# Redesigning a minibinder for Chitinophaga TsaE

The target is the tRNA threonylcarbamoyladenosine biosynthesis protein TsaE from Chitinophaga.

Target sequence: MEWTFSQEELSATAASFWQHYKGQHIFTLEGPMGAGKTTFVKALCAARGVEDATASPTFSIINEYAFSENGQQYSIYHLDLYRLKDEEEAIAAGVEDTLYREHAISFVEWPDIISDLLPPETVRLQLSVLPDKKRLLRVG

Starting binder: GATPEQVAAFREFVRRQLRPIRGSTVDATEEQIIGFFRRMARRRLGPDYPDADLLRMIAEVAAE

Here is the predicted structure of the unmutated complex.
């Protein structure tokens, strides 16, 4: 499954993404530096009802965003593992606990060091830049 | 060895994870599912936890 989108289409793309993947909990997000991975995750959060006032600091390994749906509190976690050396360091930082927390959705950047911790239902996202500055989001 | 409390906690983990695996749009094979739980059991229950007991646990939870 793929989406091609411009900056102006970002919110609509995020809404469309959730129409297909609302029941999924663990995502990897790969793409070159500057592809807009963090911007895309924030758009996905906004599409679920996350407000900016609840956002965690941007320089954290694990950033938590809260939203409520049908009276139940949920969290979206944005994990950026770029600075971590290996699986043991990720576990010590709380990555495994975060992945398997109830009422949680995780987006993992730079997932290679935790490939063994990821469950088989993990949805793999790839974000790339097209020649016309549009973005291609590919699942799989 | 793994304590009864650790085994019970792991069984609950298996129960919680089988639900999203079954509801996923990602088609995971039985081999991939069992492989995942083997890796997690090695970490949480120890490398000596009997594979036959793990497979029985998975089968029992799946049949619930």
């Amino acid at each position: 499954m793929e989406w091609t989108f411009s900056q102006e289409e970002l919110s609509a793309t995020a809404a469309s993404f959730w129409q297909h993947y609302k029941g999924q909990h663990i995502f990897t997000l790969e793409g070159p530096m500057g592809a807009g991975k963090t911007t895309f995750v924030k758009a996905l959060c906004a599409a679920r009802g996350v407000e900016d006032a609840t956002a965690s600091p941007t320089f954290s390994i694990i950033n938590e965003y809260a939203f409520s749906e049908n009276g139940q509190q949920y969290s979206i976690y944005h994990l950026d593992l770029y600075r971590l050396k290996d699986e043991e360091e990720a576990i010590a930082a709380g990555v495994e606990d975060t992945l398997y927390r109830e009422h949680a959705i995780s987006f993992v950047e730079w997932p290679d060091i935790i490939s063994d911790l990821l469950p088989p239902e993990t949805v793999r996202l790839q974000l790339s830049v097209l020649p016309d500055k549009k973005r291609l989001l590919r699942v799989g | 060895g793994a304590t009864p409390e650790q085994v019970a906690a792991f069984r609950e983990f298996v129960r919680r994870q089988l639900r999203p695996i079954r509801g996923s749009t990602v088609d995971a094979t039985e081999e991939q599912i069992i492989g995942f739980f083997r890796r997690m059991a090695r970490r949480r229950l120890g490398p000596d936890y009997p594979d036959a007991d793990l497979l029985r646990m998975i089968a029992e939870v799946a049949a619930e």

All structures and outcomes here come from computation, with nothing measured in the lab.

## A28->L and R39->E

In the starting binder, our first reference, loop residue A28 rests on target P120, while R39 in helix 2 forms a salt bridge with target D116 and hydrogen-bonds to its backbone. Would these substitutions leave predicted binding unaffected?

No, it drops sharply. The candidate cannot be placed reliably on the target. Glutamate may repel D116, or leucine may crowd P120, but the two effects cannot be separated.

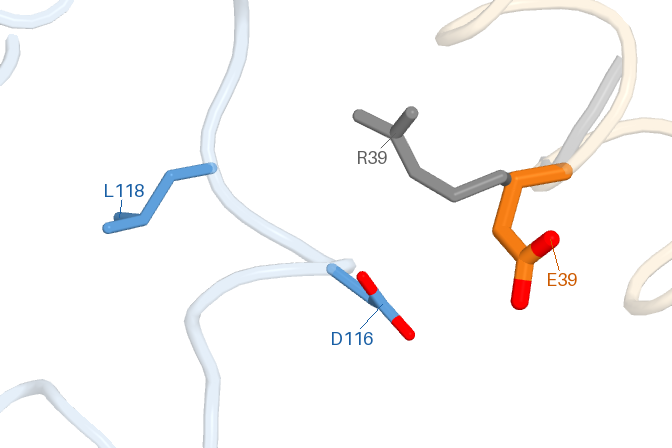
R39->E overlaid on the reference pose near target D116 and L118, with the old side chain gray, the new one orange and target residues blue. Here and below, any dashes link polar atoms that lie close in one sampled model; the text follows the consensus of the predictions, so the two can differ.

## R43->E and R44->Y

Both of these helix 2 arginines pair with target E96, and R43 also pairs with target E87 and touches I91 and L117. Does replacing them strengthen the binder's modelled hold?

No, it becomes far weaker, and no dependable pose emerges. A likely reason is that the binder trades two positive charges for a negative one opposite an acidic patch.

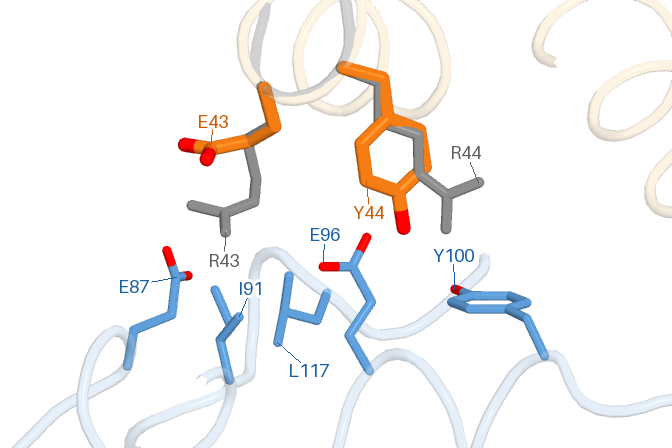
R43->E and R44->Y overlaid on the reference pose, with target E87, I91, E96, Y100 and L117.

## G23->F and V26->L

Binder G23, at the end of helix 1, grazes target Q24, and V26 in the loop leans on target E121. True or false: these substitutions are predicted to favor binding.

False; they disfavor it, and the binder's placement becomes uncertain. Both add hydrophobic bulk beside polar target residues, which may be a poor match.

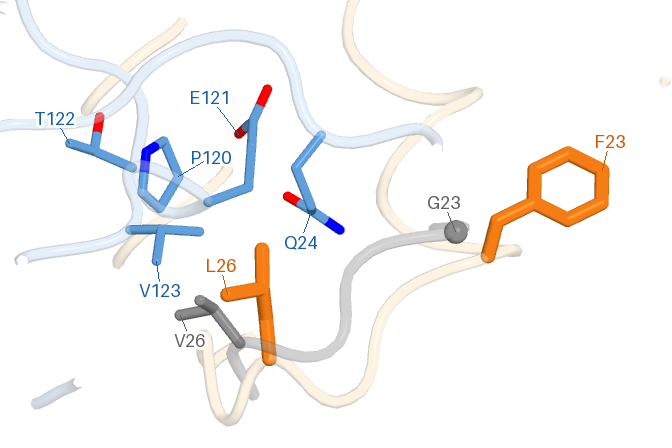
G23->F and V26->L beside target Q24, P120, E121, T122 and V123.

## P20->R

Binder P20 sits in helix 1, only just reaching target H25 and E121. Is predicted binding stronger or weaker with arginine here?

Much stronger, and this candidate becomes the reference. R20 lies against target H25 and hydrogen-bonds to the backbone of target L99 and R101, although binder R39 loses its salt bridge with target D116. Arginine's reach and multiple hydrogen-bond donors probably suit those backbone carbonyls. Removing a proline may also steady the helix.

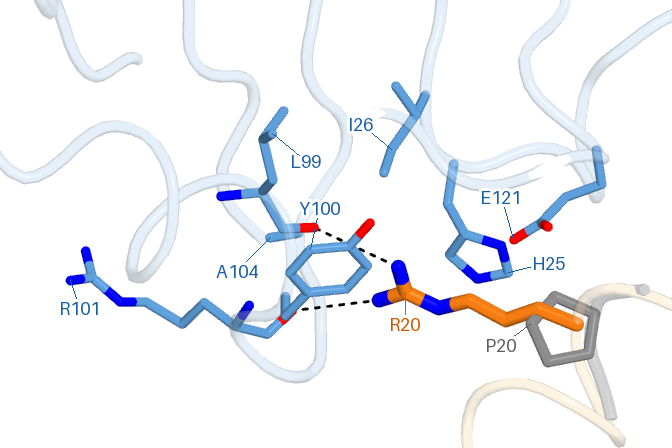
P20->R among target H25, I26, L99, Y100, R101, A104 and E121.

## G23->E and R44->Y

Binder G23 now makes a backbone hydrogen bond to target Q24, and R44 has its salt bridge with target E96. After these substitutions, does computed binding go down?

Yes, a long way. E23 keeps the backbone bond, but Y44 offers E96 a neutral hydrogen bond in place of a charge pair, and binder M40 loses contact with E96. A looser grip on that glutamate is plausibly the cost, though E23 could contribute.

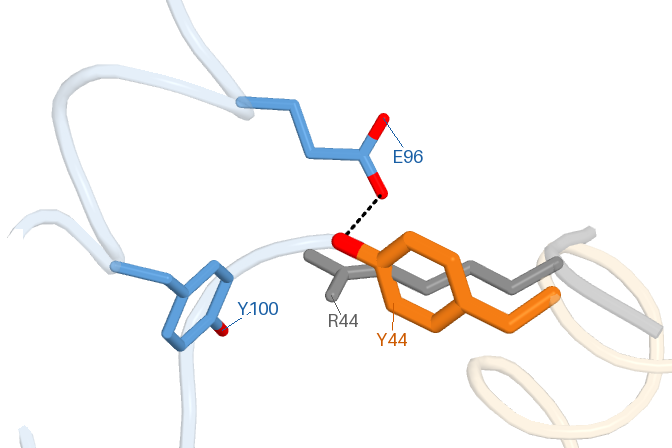
R44->Y beside target E96 and Y100.

## R16->L and R44->Y

Binder R16, in helix 1, forms a salt bridge with target E102, as R44 does with target E96. Is it true that replacing both would leave expected binding unchanged?

No, it falls steeply. L16 touches target Y100 and E102, binder R19 takes over the E102 bridge, and Y44 hydrogen-bonds to E96. Meanwhile, binder M40 shifts from target E96 to L117, and R43 leaves target I91. Only the bridge from position 44 finds no replacement, which hints that the trouble lies there.

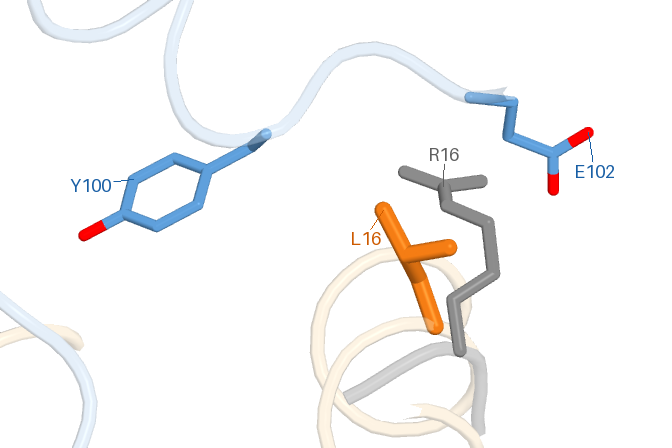
R16->L beside target Y100 and E102.

## S24->L and M40->Y

In the binder's loop, S24 hydrogen-bonds to target Q24 and touches E121. M40, in helix 2, lies against target E96 and Y100. Do these larger residues tighten the predicted grip?

No, it weakens greatly, leaving no trustworthy pose. Leucine lacks serine's hydrogen-bonding hydroxyl, and a rigid tyrosine ring may not fit where flexible methionine does. Either could be responsible.

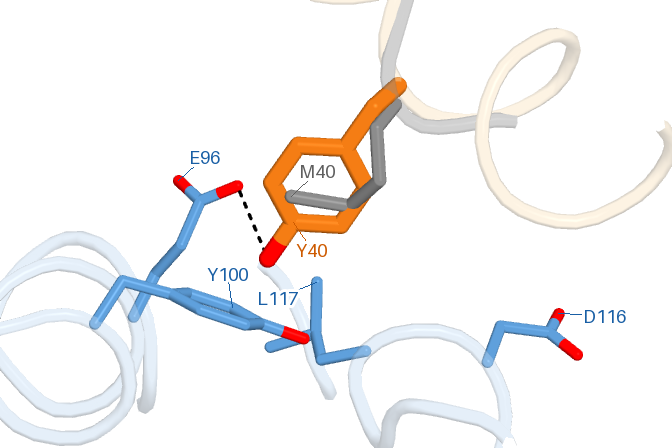
M40->Y among target E96, Y100, D116 and L117.

## I21->F

Binder I21, in helix 1, sits against target P120 and E121. True or false: phenylalanine here would improve modelled binding.

False; it declines. The ring keeps both contacts and adds target P119, so the contacts alone do not explain the loss. Touching more of the target need not mean fitting it better.

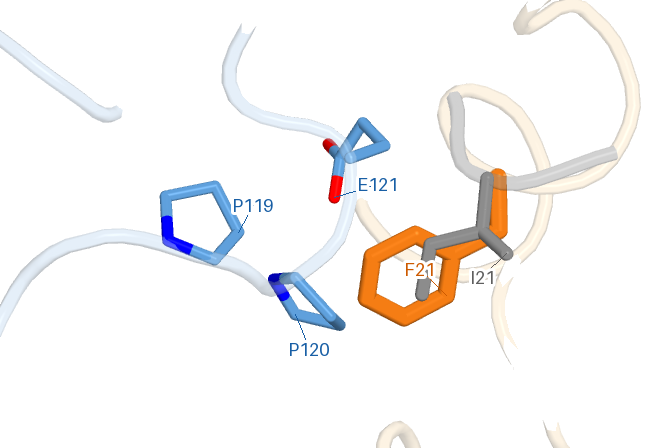
I21->F beside target P119, P120 and E121.

## R20->Q

Binder R20 rests on target H25 and bonds to the backbone of L99 and R101. Which word fits predicted binding with glutamine, stronger or weaker?

Weaker. Q20 still touches H25 but loses both backbone bonds. Binder R16 gains a bond to the target Y100 backbone and R39 recovers its bridge with target D116, without making up the difference. Since glutamine also suits a helix, arginine's advantage probably goes beyond displacing proline.

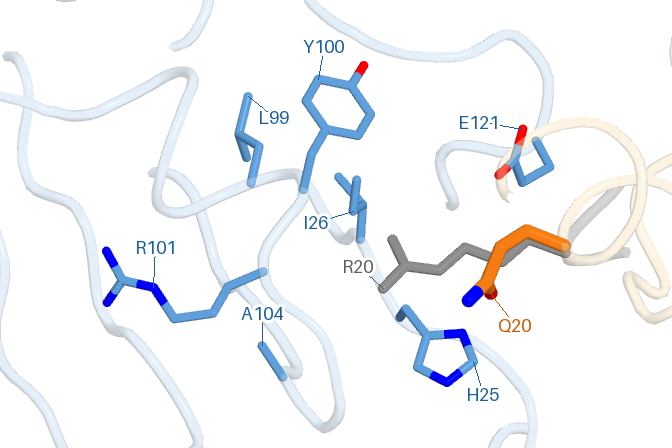
R20->Q with target H25, L99, Y100, R101 and their neighbors.

## Q17->N and R44->Y

Binder Q17, in helix 1, leans on target Y100, and R44 pairs with target E96. Does computed binding fall when both are substituted?

Yes, heavily. The shorter N17 still reaches Y100, while Y44 again swaps the salt bridge for a hydrogen bond and binder M40 again leaves E96. The repetition casts suspicion on R44->Y, although asparagine is also a poorer helix former than glutamine.

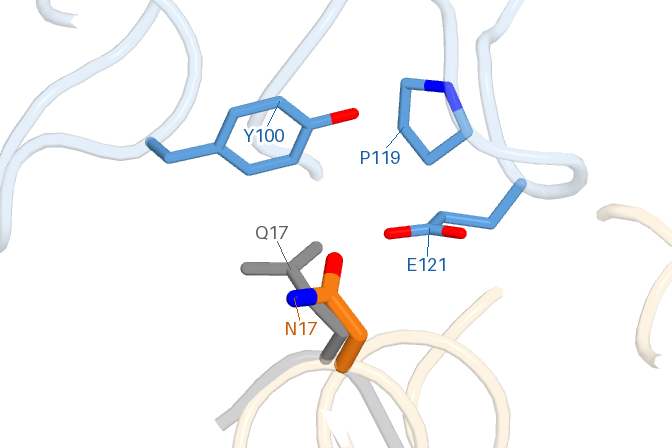
Q17->N near target Y100, P119 and E121.

## T25->P and A28->P

In the binder's loop, T25 only brushes target Y21 and Q24, and A28 rests on target P120. Would two prolines leave predicted binding where it is?

No, it rises, and both join R20 in the new reference. P25 settles against Q24, and P28 keeps the P120 contact. Binder R16 gains a bond to the target Y100 backbone and R39 a bridge with target D116, while R20 loses its bond to target L99. The prolines may stiffen the loop in a useful shape, though the credit belongs to the pair.

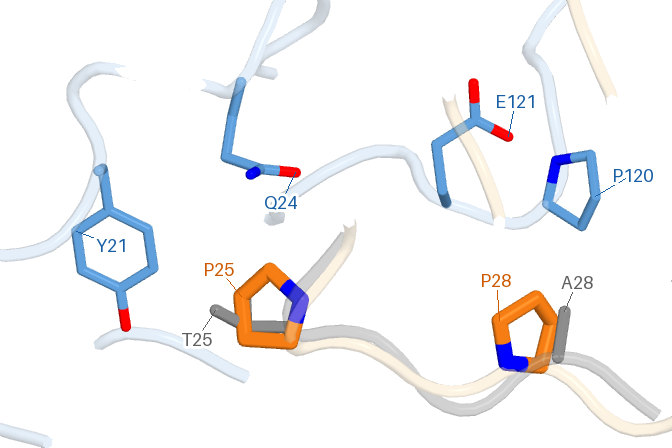
T25->P and A28->P with target Y21, Q24, P120 and E121.

## F13->Y

Binder F13, in helix 1, presses against target Y100. Does adding a hydroxyl to its ring strengthen the modelled hold?

No, it becomes much weaker. Y13 still meets Y100, and binder M40 moves from target E96 to L117. These modest changes hardly explain so large a loss. Perhaps the hydroxyl is shielded from water without finding a partner.

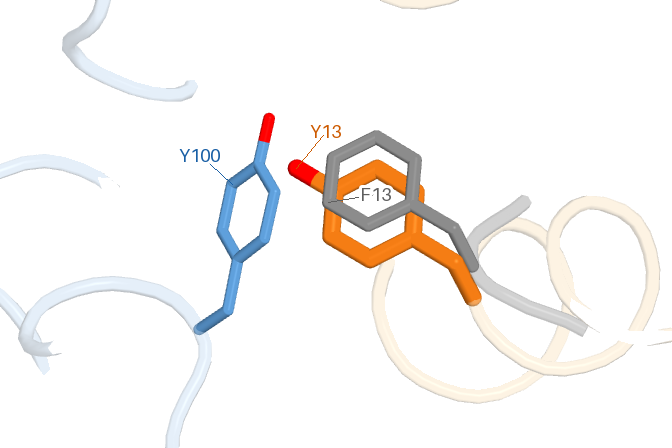
F13->Y beside target Y100.

## I33->L and R43->P

In the binder's helix 2, I33 makes glancing contact with target P120, while R43 bridges to target E87 and E96 and lies along I91 and L117. True or false: these substitutions are expected to favor binding.

False; they disfavor it. L33 remains marginal, and P43 makes no lasting contact. Binder R20 regains its bond to target L99, but binder R16, I21 and G23 lose interactions with target Y100, P120 and Q24, respectively. Lost salt bridges and a proline within a helix seem likelier causes than the conservative leucine.

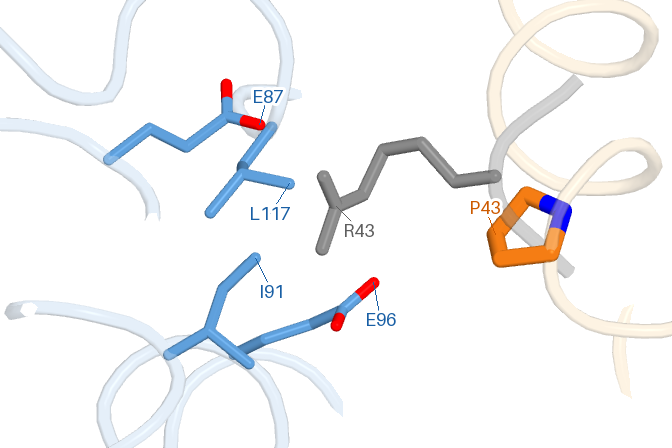
R43->P with target E87, I91, E96 and L117.

## R16->F and Q17->P

Binder R16 pairs with target E102 and bonds to the Y100 backbone. Its neighbor Q17 touches Y100 and hydrogen-bonds to target E121. Is this candidate's computed binding stronger or weaker?

Far weaker. F16 touches E102 and P17 touches Y100, but the polar bonds are gone. Binder R19 picks up E102, yet binder G23, S24 and F36 lose interactions with target Q24, E121 and Y100, respectively. Such scattered losses would fit a proline distorting helix 1, though phenylalanine may share the blame.

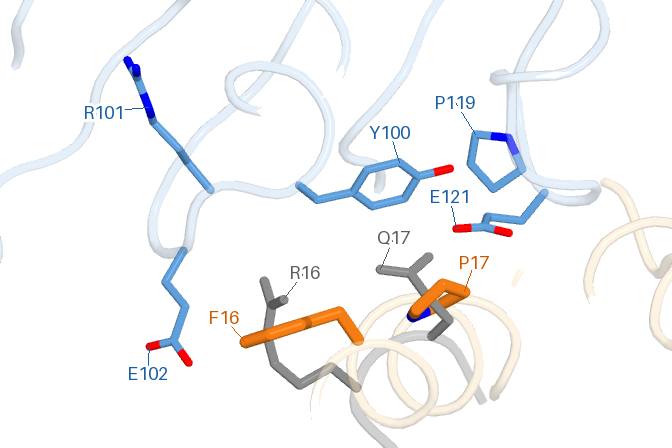
R16->F and Q17->P with target Y100, R101, E102, P119 and E121.

## R16->L and G23->E

In the reference, binder R16 holds target E102 and the Y100 backbone, and binder G23 makes its backbone bond to target Q24. Does predicted binding go down after these substitutions?

No, it goes up, and this candidate becomes the reference. L16 lies against Y100 while binder R19 takes over the E102 bridge. Binder E23 touches the target's own G23 and hydrogen-bonds to target H25, and binder R20 regains target L99. These gains apparently outweigh some lost packing by binder I21, P25 and M40.

Each substitution fared badly earlier alongside R44->Y. That points further toward the tyrosine, although the reference has since acquired its loop prolines.

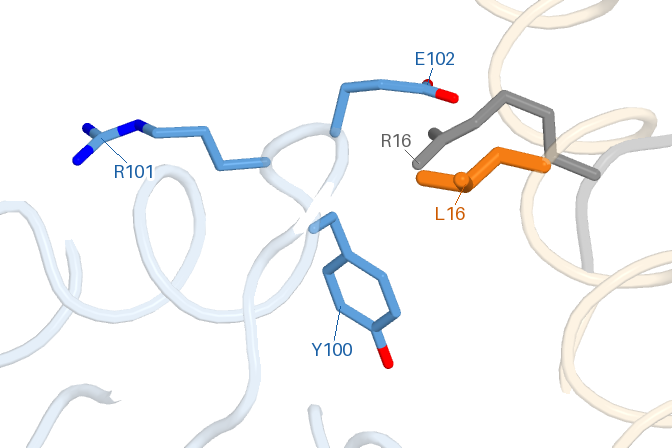
R16->L beside target Y100, R101 and E102.

## R20->Y

Binder R20 lies on target H25, with its bonds to the L99 and R101 backbone in place. Is it true that tyrosine would leave modelled binding unaffected?

No, it drops sharply. Y20 touches target H25 and E121 but makes neither backbone bond, and binder L16, Q17 and R19 lose their links to target Y100, E121 and E102, respectively. As with glutamine, touching H25 seems insufficient without arginine's hydrogen bonds.

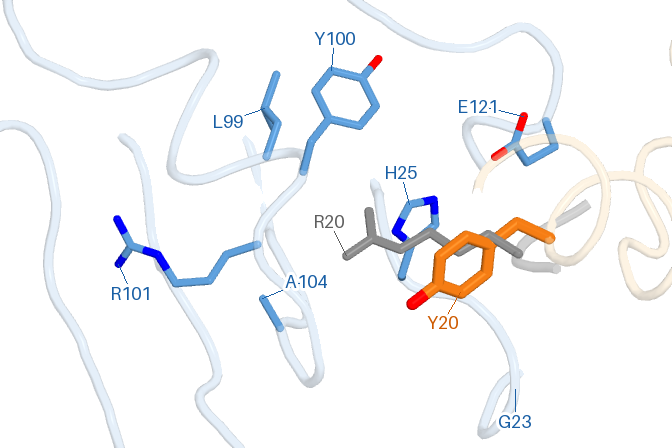
R20->Y among target G23, H25, L99, Y100, R101, A104 and E121.

## The resulting design

The best design carries R16->L, P20->R, G23->E, T25->P and A28->P. It is predicted to bind far better than the starting binder, with a confidently modelled interface.

Final sequence: GATPEQVAAFREFVRLQLRRIRESPVDPTEEQIIGFFRRMARRRLGPDYPDADLLRMIAEVAAE

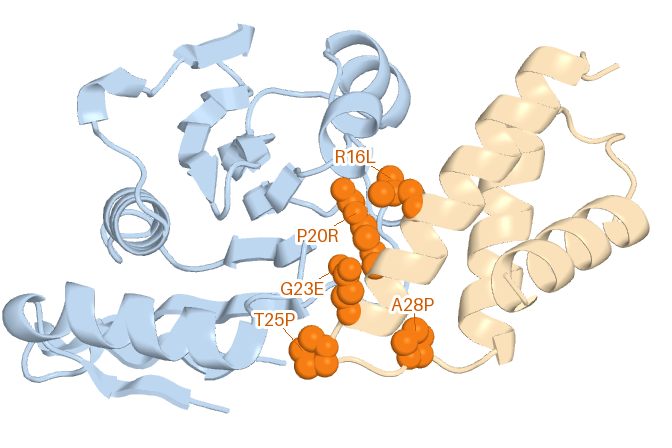
The whole final complex, with the target pale blue, the binder pale orange and side chains that differ from the start as orange spheres.

## What TsaE wants from a binder

The predictions most clearly favor arginine at binder position 20, reaching the backbone of target L99 and R101. Proline, glutamine and tyrosine all do worse. Around target Y100 they favor hydrophobic side chains, supplied by binder F13, L16 and F36, with R19 covering target E102. F36 also spans target L118 to P120, though it is never varied.

Polar binder residues Q17, E23 and S24 supply hydrogen bonds to target E121, H25 and Q24, respectively, and the loop does better with prolines at 25 and 28 together. Along helix 2, the predictions favor keeping arginines at 39, 43 and 44, facing target D116 and E96. Every candidate replacing one of them loses ground, although each also carries a second substitution.

The predictions argue against tyrosine at binder position 13 and phenylalanine at 21. More tentatively, since these come from paired substitutions, they discourage new prolines inside the helices and bulky replacements in the loop.